A single tyrosine stands out on this target: it is the only aromatic residue in a patch otherwise made of aspartates, small polar residues and greasy side chains. The target is a possible transcriptional regulatory protein of the AsnC family, from Bacillota, and the binder is a nanobody, numbered sequentially along its chain. Everything said here about structure or binding comes from computation; nothing has been measured at the bench.

Target sequence: MGVEAYRFAVNIEKKENKQAIKEKLLELGGILISEDVCGRINIDFCYEEGIIEVLMENPYEIHKELRGVENISNVKNQLRVYMRIAKPNSEKVIDKLMVLLSDINSYFGIKGILDLITGKKVDICDYTEFKNDFIKAKIEFETFYSGIPYPIKCHEVFPKYREIMGEK
Starting binder sequence: DVQLVESGGGVVQPGGSLRLSCVASGYTRRLHLMGWYRQAPGKEREKVAHIFGSRLTSYADSAKGRFTISRDESKNTVYLQMNSLRPEDTAAYYCRAYDFETSTEYWGQGTLVTVSS

Predicted structure:
């Protein structure tokens, strides 16, 4: 359904309220995209290499589309932060992600990372495997949808592809 | 330039303990990922333990429950506490670090651990 996106979730220790976490993410270079009445907060981290799209949800709501790939027993003292990266972005954006995750871990503490495509826990300490998983997904996607420039957001991928192919 | 210097290796009897240290000298940037690999004679180098930042850790199956990685960022030092040592743990132990801001990998020269009666 989001075949253009590489998706994962980061569980962090809930030491502070969601607004304090939002403010720290903005200090780390995030750009606030939206904050709705349901408490959903969208923040983008924009680099030459690509865009990391971050969604903070209400921690007491179960996201039905993602339930099958998460451990439901971990909700009480954690905030789940959803992240996605459009596959046409450069794989070099993964090193930027690791810097971001290092800062998040330093300020809040990371309890775990879940690959939402495979359902597997991601060992961030084994970053080469994680980066290779992104590259594999990118290559598979680009077999069908080549020539899309980066940096790019997930929702822009197919409109941009249609533009490139001359579809108006 | 960054240099990684290991220490704490030696000879110990089975069941004993050792604490390895790795100090990053010449360091002016964050080393986001640090860890330990080992290489026994005639074998390939294998991961033992990694630490990301100050507290997110990962262990090889052979190390779980016996070894503990920790880090003192103020001293640019990573530690490997090795307990309940076995002859199979005999190897050269190497410190590794990675800086994601520069995409640069660093290795130490190694420290020898020998577990024998």
């Amino acid at each position: 359904m989001g075949v253009e996106a590489y998706r994962f979730a980061v569980n962090i220790e809930k030491k502070e309220n969601k607004q304090a976490i939002k403010e720290k993410l903005l200090e780390l270079g995030g750009i606030l995209i939206s904050e709705d009445v349901c408490g959903r907060i969208n923040i983008d981290f924009c680099y030459e290499e690509g865009i990391i799209e971050v969604l903070m949800e209400n921690p007491y709501e179960i996201h039905k589309e993602l339930r099958g790939v998460e451990n439901i027993s971990n909700v009480k003292n954690q905030l789940r932060v959803y992240m996605r990266i459009a596959k046409p972005n450069s794989e070099k954006v993964i090193d930027k992600l690791m810097v971001l995750l290092s800062d998040i871990n330093s300020y809040f503490g990371i309890k775990g990372i879940l690959d939402l495509i495979t359902g597997k826990k991601v060992d961030i300490c084994d970053y080469t495997e994680f980066k290779n998983d992104f590259i594999k997904a990118k290559i598979e996607f680009e077999t069908f949808y080549s020539g899309i420039p980066y940096p790019i957001k997930c929702h822009e991928v197919f409109p941009k592809y249609r533009e490139i192919m001359g579809e108006k | 330039d960054v240099q990684l210097v290991e220490s704490g290796g030696g000879v110990v009897q089975p069941g004993g303990s050792l604490r390895l240290s790795c100090v990053a000298s010449g360091y002016t940037r964050r080393l986001h990922l640090m860890g330990w690999y080992r290489q026994a004679p005639g074998k390939e180098r294998e991961k033992v333990a990694h630490i990301f930042g100050s507290r997110l850790t990962s262990y090889a199956d052979s190390a779980k429950g016996r070894f503990t990685i920790s880090r003192d960022e103020s001293k640019n030092t990573v530690y490997l506490q090795m307990n309940s040592l076995r002859p199979e743990d005999t190897a050269a132990y190497y410190c590794r670090a990675y800086d994601f801001e520069t995409s640069t990998e660093y290795w130490g020269q190694g420290t020898l651990v020998t577990v024998s009666s």

The tyrosine is target Tyr127. Around it lie the acidic residues Asp95, Asp103, Asp123 and Asp126, and the hydrophobic residues Met98, Val99, Leu101, Ile110 and Ile124, with Cys125 close by. In the starting model, the binder's CDR1 faces Ser102, Asp103 and Cys125, its CDR2 covers the stretch from Leu101 to Cys125, and its CDR3 reaches Asp95, Met98, Val99 and Tyr127. Each problem below changes the current lead, meaning the best design so far.

Problem: The first variant combines L56F, in CDR2, with T102R, in CDR3. One substitution enlarges a hydrophobic side chain and the other adds a positive charge. Does the pair help?

Solution: Predicted binding is improved, and the variant becomes the current lead. Binder Leu56 rests against target Ile110 and Ile124, and Phe56 does the same. Position 102 has no steady contact with the target before or after. The contacts therefore don't explain the gain, and it cannot be assigned to either substitution.

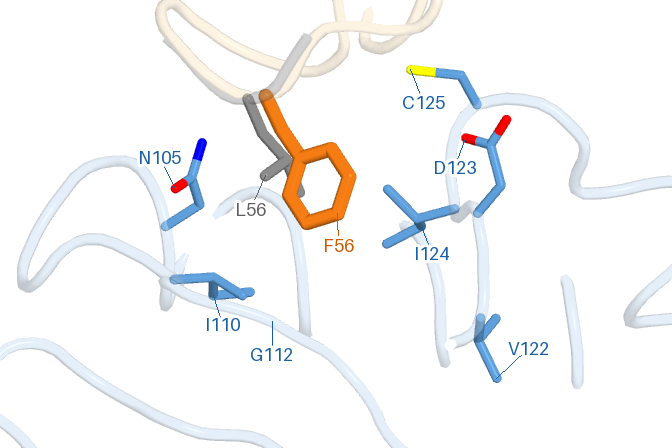
Close-up of L56F, with the old side chain gray, the new one orange and target residues including Ile110 and Ile124 in blue. In every panel, a dashed line is a polar contact in that particular model; some don't hold up in repeat predictions, and the text doesn't count them.

Problem: R30F replaces a charged CDR1 side chain with an aromatic one. What happens?

Solution: The substitution is expected to hurt, so the current lead stays. In the lead, binder Arg30 forms a salt bridge with target Asp103. With Phe30 the model is too uncertain for contacts to be read. A likely reason for the loss is that phenylalanine has no charge to offer the aspartate.

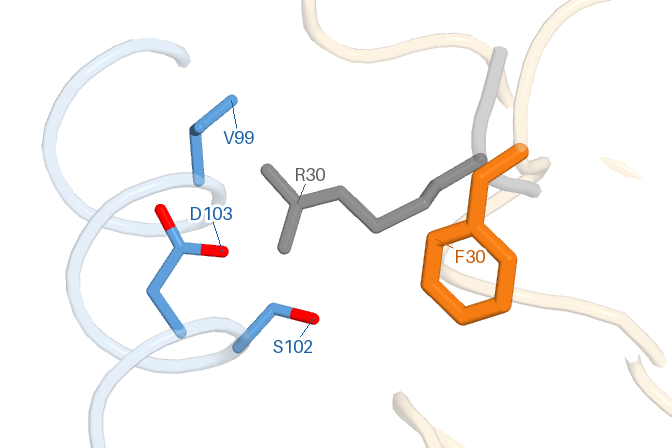
Close-up of R30F beside target Val99, Ser102 and Asp103.

Problem: R55N, in CDR2, exchanges a long, positively charged side chain for a short, neutral, polar one. Is that a good trade?

Solution: A large predicted gain follows, and the variant is the new lead. Binder Arg55 pairs with target Glu13 but also sits close to Lys15, which carries the same charge. Asn55 instead hydrogen-bonds to target Asn105. Nearby, binder Phe56 now also touches Asn105, and Tyr98 gives up Tyr127 for a hydrogen bond to Asp95, while a salt bridge from Lys47 to Asp123 is lost. Relief from the repulsion near Lys15 may be part of the benefit.

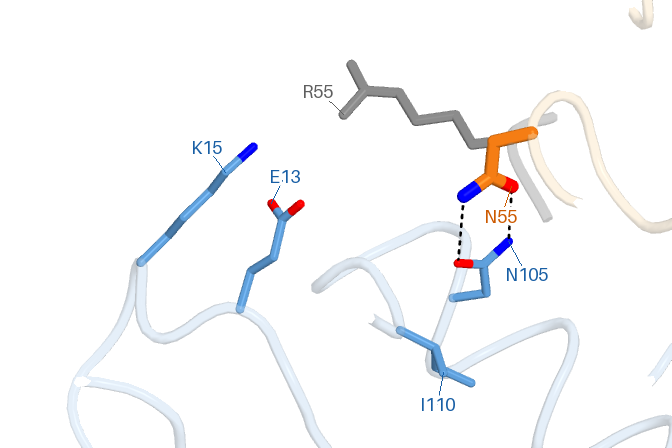
Close-up of R55N with target Glu13, Lys15, Asn105 and Ile110.

Problem: F52L keeps a CDR2 side chain hydrophobic but removes its aromatic ring. Is greasiness enough here?

Solution: It is computed to be strongly unfavorable, and the lead is kept. Binder Phe52 lies against target Met98, Leu101, Ser102 and Ile124, whereas the Leu52 model gives no trustworthy placement. Leucine is hydrophobic too, so the smaller, non-aromatic side chain probably fills this pocket less well.

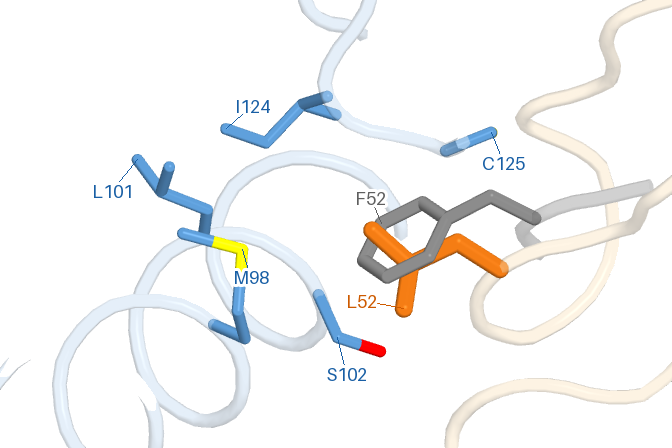
Close-up of F52L among target Met98, Leu101, Ser102, Ile124 and Cys125.

Problem: S58R puts a long, positive side chain at the end of CDR2, in a neighborhood rich in aspartate. Does the added charge pay?

Solution: The substitution is predicted to be harmful, and the variant is set aside. Binder Ser58 hydrogen-bonds to target Asp123 and touches Cys125. Arg58 keeps both neighbors and forms a salt bridge with Asp123, while Lys47 gains one with Asp126. These contacts look richer, so they don't account for the loss; the cost of fitting a much larger side chain is one possibility.

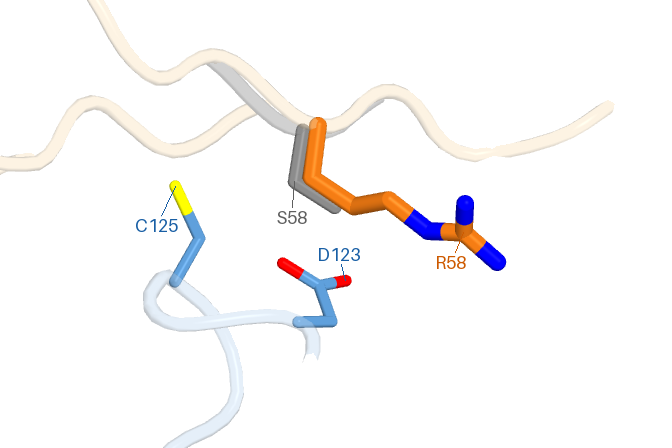
Close-up of S58R with target Asp123 and Cys125.

Problem: Two CDR2 side chains shrink together in the next variant, H50S and F52V. Can the site tolerate both?

Solution: Predicted binding is greatly reduced, and the lead does not change. Ser50 still touches target Cys125, as His50 does. Val52 keeps Ser102 and Ile124 and adds Cys125, but loses Met98 and Leu101. Elsewhere, binder Phe56 swaps Ile110 for Cys125, and both the Tyr98 hydrogen bond and the Phe100 contact with Asp95 disappear. The lost hydrophobic contact at position 52 is a plausible contributor, in line with F52L, but the share due to H50S is unknown.

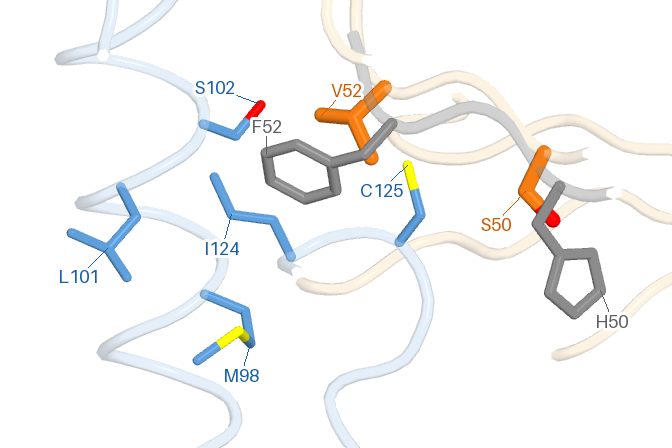
Close-up of F52V and H50S near target Met98, Leu101, Ser102, Ile124 and Cys125.

Problem: In CDR3, F100V and S103F are made together, so one aromatic ring is lost and another appears three residues later. Does the exchange balance?

Solution: It is expected to hurt badly, and the variant is dropped. In the lead, binder Phe100 lies against target Asp95, Met98 and Tyr127, and Ser103 hydrogen-bonds to Asp95. Neither new side chain is placed with any confidence. Valine offers less surface than phenylalanine, and phenylalanine cannot replace the hydrogen bond from the serine side chain, but this pair alone cannot say which change matters more.

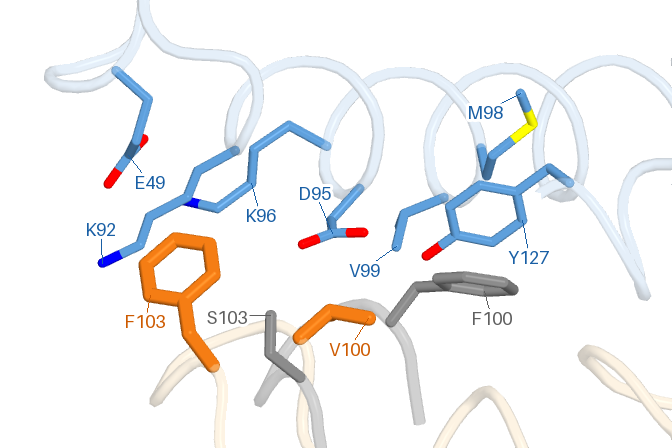
Close-up of F100V and S103F with target Asp95, Met98, Val99 and Tyr127 among the residues drawn.

Problem: S58Y returns to the end of CDR2, this time with a large aromatic side chain that still carries a hydroxyl. Does it fit?

Solution: A large predicted loss results, and the lead stands. Binder Ser58 has its hydrogen bond to target Asp123 and its contact with Cys125; the Tyr58 model is too uncertain to show what replaces them. Since arginine also falls short here, size is a reasonable suspect.

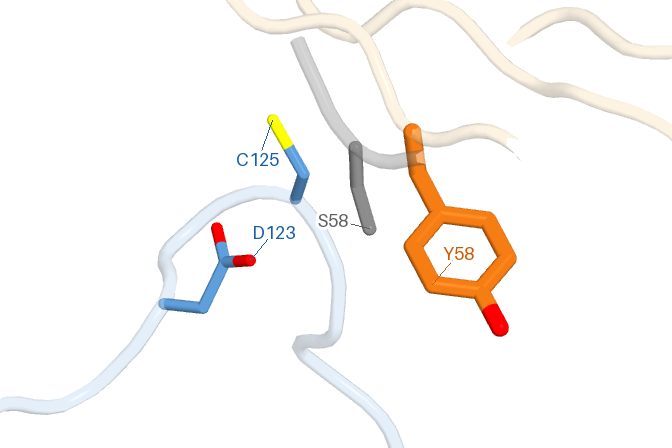
Close-up of S58Y with target Asp123 and Cys125.

Problem: R30L tests an uncharged, aliphatic side chain in CDR1. Can it stand in for arginine?

Solution: The substitution is computed to be unfavorable, and the lead remains as it was. Binder Arg30 hydrogen-bonds to target Ser102 and forms a salt bridge with Asp103, while Leu30 has no lasting contact with the target. As with phenylalanine, the missing positive charge is the likely reason.

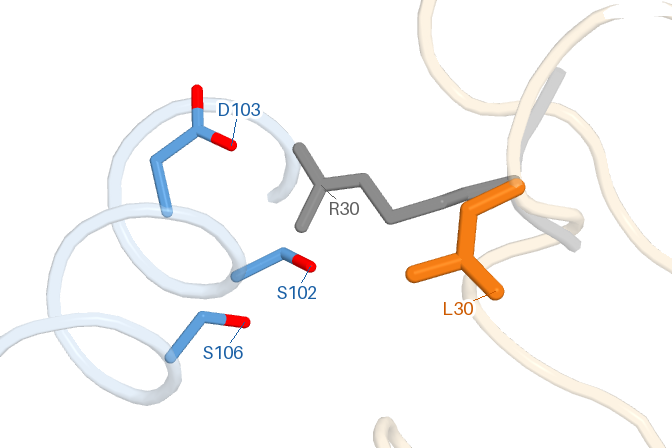
Close-up of R30L with target Ser102, Asp103 and Ser106.

Problem: F56L, in CDR2, restores the starting residue at this position, now with Asn55 as its neighbor. Is the smaller side chain a step back?

Solution: Predicted binding is improved, and the variant becomes the current lead. Binder Phe56 touches target Asn105, Ile110 and Ile124; Leu56 keeps Asn105 and Ile124. Lys47 also regains its salt bridge with target Asp123. Leucine may simply fit better in this setting, leaving room for that charge pair.

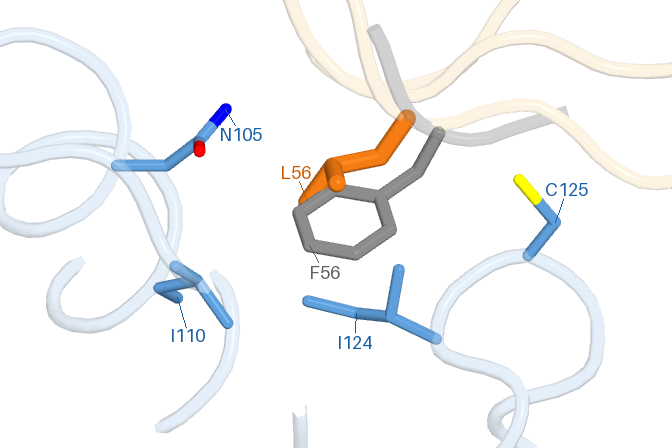
Close-up of F56L with target Asn105, Ile110, Ile124 and Cys125.

Problem: I51V, in CDR2, trims one hydrophobic side chain, while E101M, in CDR3, replaces a negative charge with a hydrophobic residue. What does the pair do?

Solution: The pair is predicted to be harmful, and it is not carried forward. Binder residue 51 makes only marginal contact with target Cys125 in both forms, and residue 101 lies against Val99 in both. The contacts give no explanation, and the two substitutions cannot be separated.

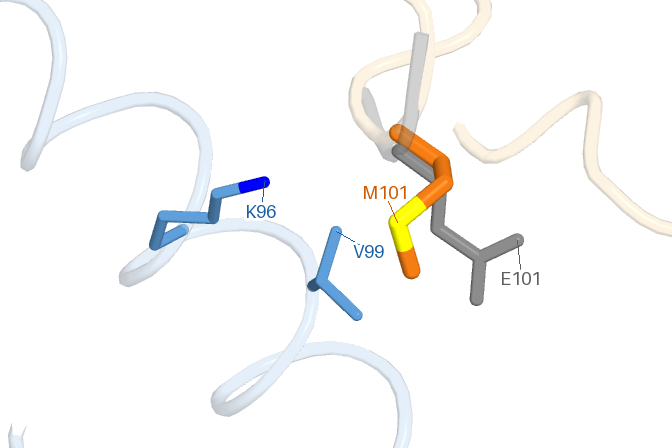
Close-up of E101M with target Lys96 and Val99.

Problem: R30S puts a small, polar, uncharged side chain in CDR1. Is polarity sufficient?

Solution: It is expected to hurt, so the lead is retained. The salt bridge between binder Arg30 and target Asp103 is gone, and Ser30 has no steady partner. Tyr98 gains contact with target Tyr127, yet the prediction still falls. Loss of charge is the explanation that fits all three replacements at position 30.

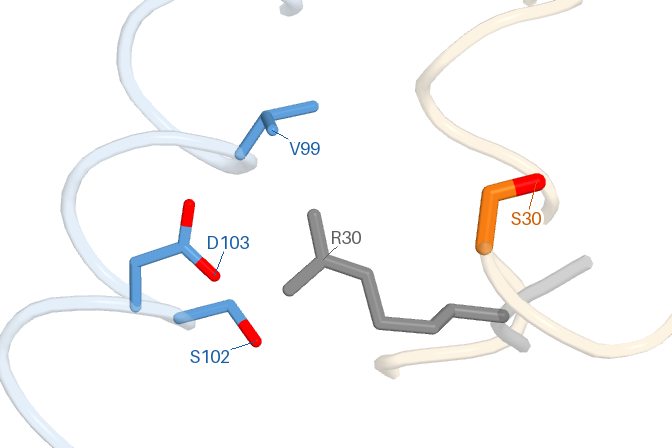
Close-up of R30S with target Val99, Ser102 and Asp103.

Problem: Y98R and E101S, both in CDR3, add a positive charge and remove a negative one. Does this suit an acidic site?

Solution: Predicted binding is essentially unchanged, and the current lead is kept. Binder Tyr98 hydrogen-bonds to target Asp95. Arg98 forms a salt bridge with Asp95 and both touches and hydrogen-bonds to Tyr127. Meanwhile Ser101 only grazes Lys96 and Val99, where Glu101 has firmer contact with Val99, and Lys47 moves its salt bridge from Asp123 to Asp126. A gain at 98 may be offset by a loss at 101, though the pair cannot prove it.

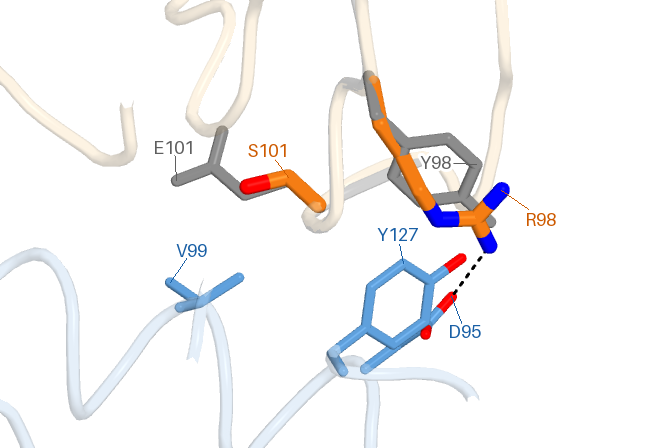
Close-up of Y98R and E101S with target Asp95, Val99 and Tyr127.

Problem: F100S changes only one CDR3 residue, from a large aromatic to a small polar side chain. How much rides on it?

Solution: The substitution is computed to be strongly unfavorable, and the lead holds. Binder Phe100 covers target Asp95, Met98 and Tyr127, but Ser100 has no dependable modelled position. Serine is too small and polar to replace that hydrophobic contact. This single change shows that losing Phe100 is enough for a large predicted loss.

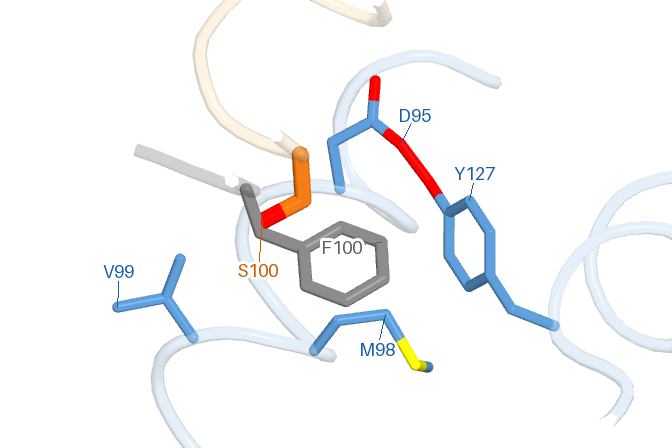
Close-up of F100S with target Asp95, Met98, Val99 and Tyr127.

Problem: The next variant pairs R96Q with Y98L in CDR3, removing a positive charge and trading an aromatic side chain for an aliphatic one. Is it an advance?

Solution: The pair is predicted to be helpful, and it is carried forward. Residue 96 has no steady target contact in either form. Binder Tyr98 gives up its hydrogen bond to target Asp95, and Leu98 lies against Tyr127 instead, while His32 gains contact with Val99. Hydrophobic contact with the tyrosine may favor leucine, but R96Q could also contribute.

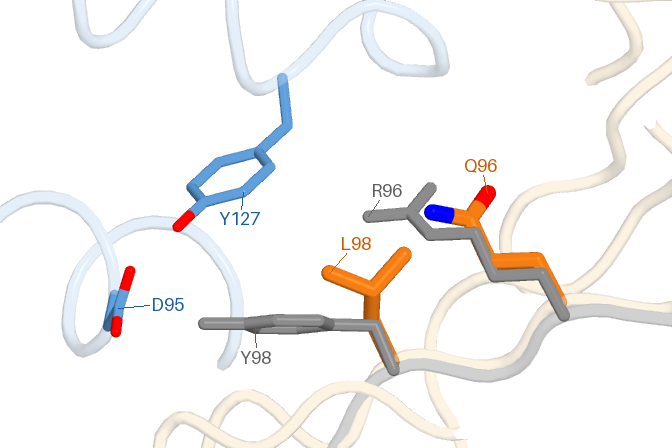
Close-up of Y98L and R96Q with target Asp95 and Tyr127.

That variant is the overall best, with a confident modelled interface and a large predicted gain over the start. It differs from the starting binder by R55N, R96Q, Y98L and T102R.

Final binder sequence: DVQLVESGGGVVQPGGSLRLSCVASGYTRRLHLMGWYRQAPGKEREKVAHIFGSNLTSYADSAKGRFTISRDESKNTVYLQMNSLRPEDTAAYYCQALDFERSTEYWGQGTLVTVSS

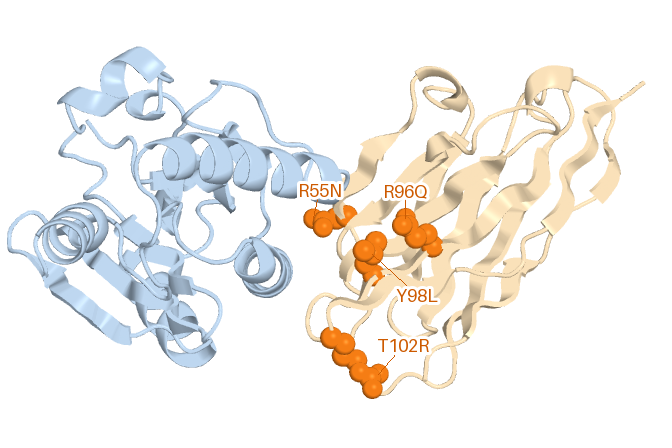
The whole final complex, with the target pale blue, the binder pale orange and the side chains that differ from the start shown as orange spheres.

What does this target want from a binder? The predictions favor two aromatic anchors: Phe52 against target Met98, Leu101, Ser102 and Ile124, and Phe100 against Asp95, Met98 and Tyr127. Leucine at 52 and serine at 100 each bring a large predicted loss on their own, so smaller side chains are best avoided there. Position 30 calls for a positive charge facing Asp103, since phenylalanine, leucine and serine all fall short.

In the rest of CDR2, position 58 favors a small, polar serine near Asp123 and Cys125; bulky arginine and tyrosine both lose, even though arginine forms a salt bridge. Position 55 favors short, neutral asparagine over arginine, which sits near target Lys15. Position 56 needs a hydrophobic side chain, with leucine preferred over phenylalanine once Asn55 is present.

CDR3 leaves more open. Leucine at 98 is promising against Tyr127, but it was tested only alongside R96Q. Keeping Ser103, which hydrogen-bonds to Asp95, and Glu101, which touches Val99, is the cautious choice, as changes there were tried only in pairs. The same caution applies to His50 beside Cys125. The broader lesson is that an extra contact is no guarantee of a better prediction: charge helps where it has a clear partner and room to fit.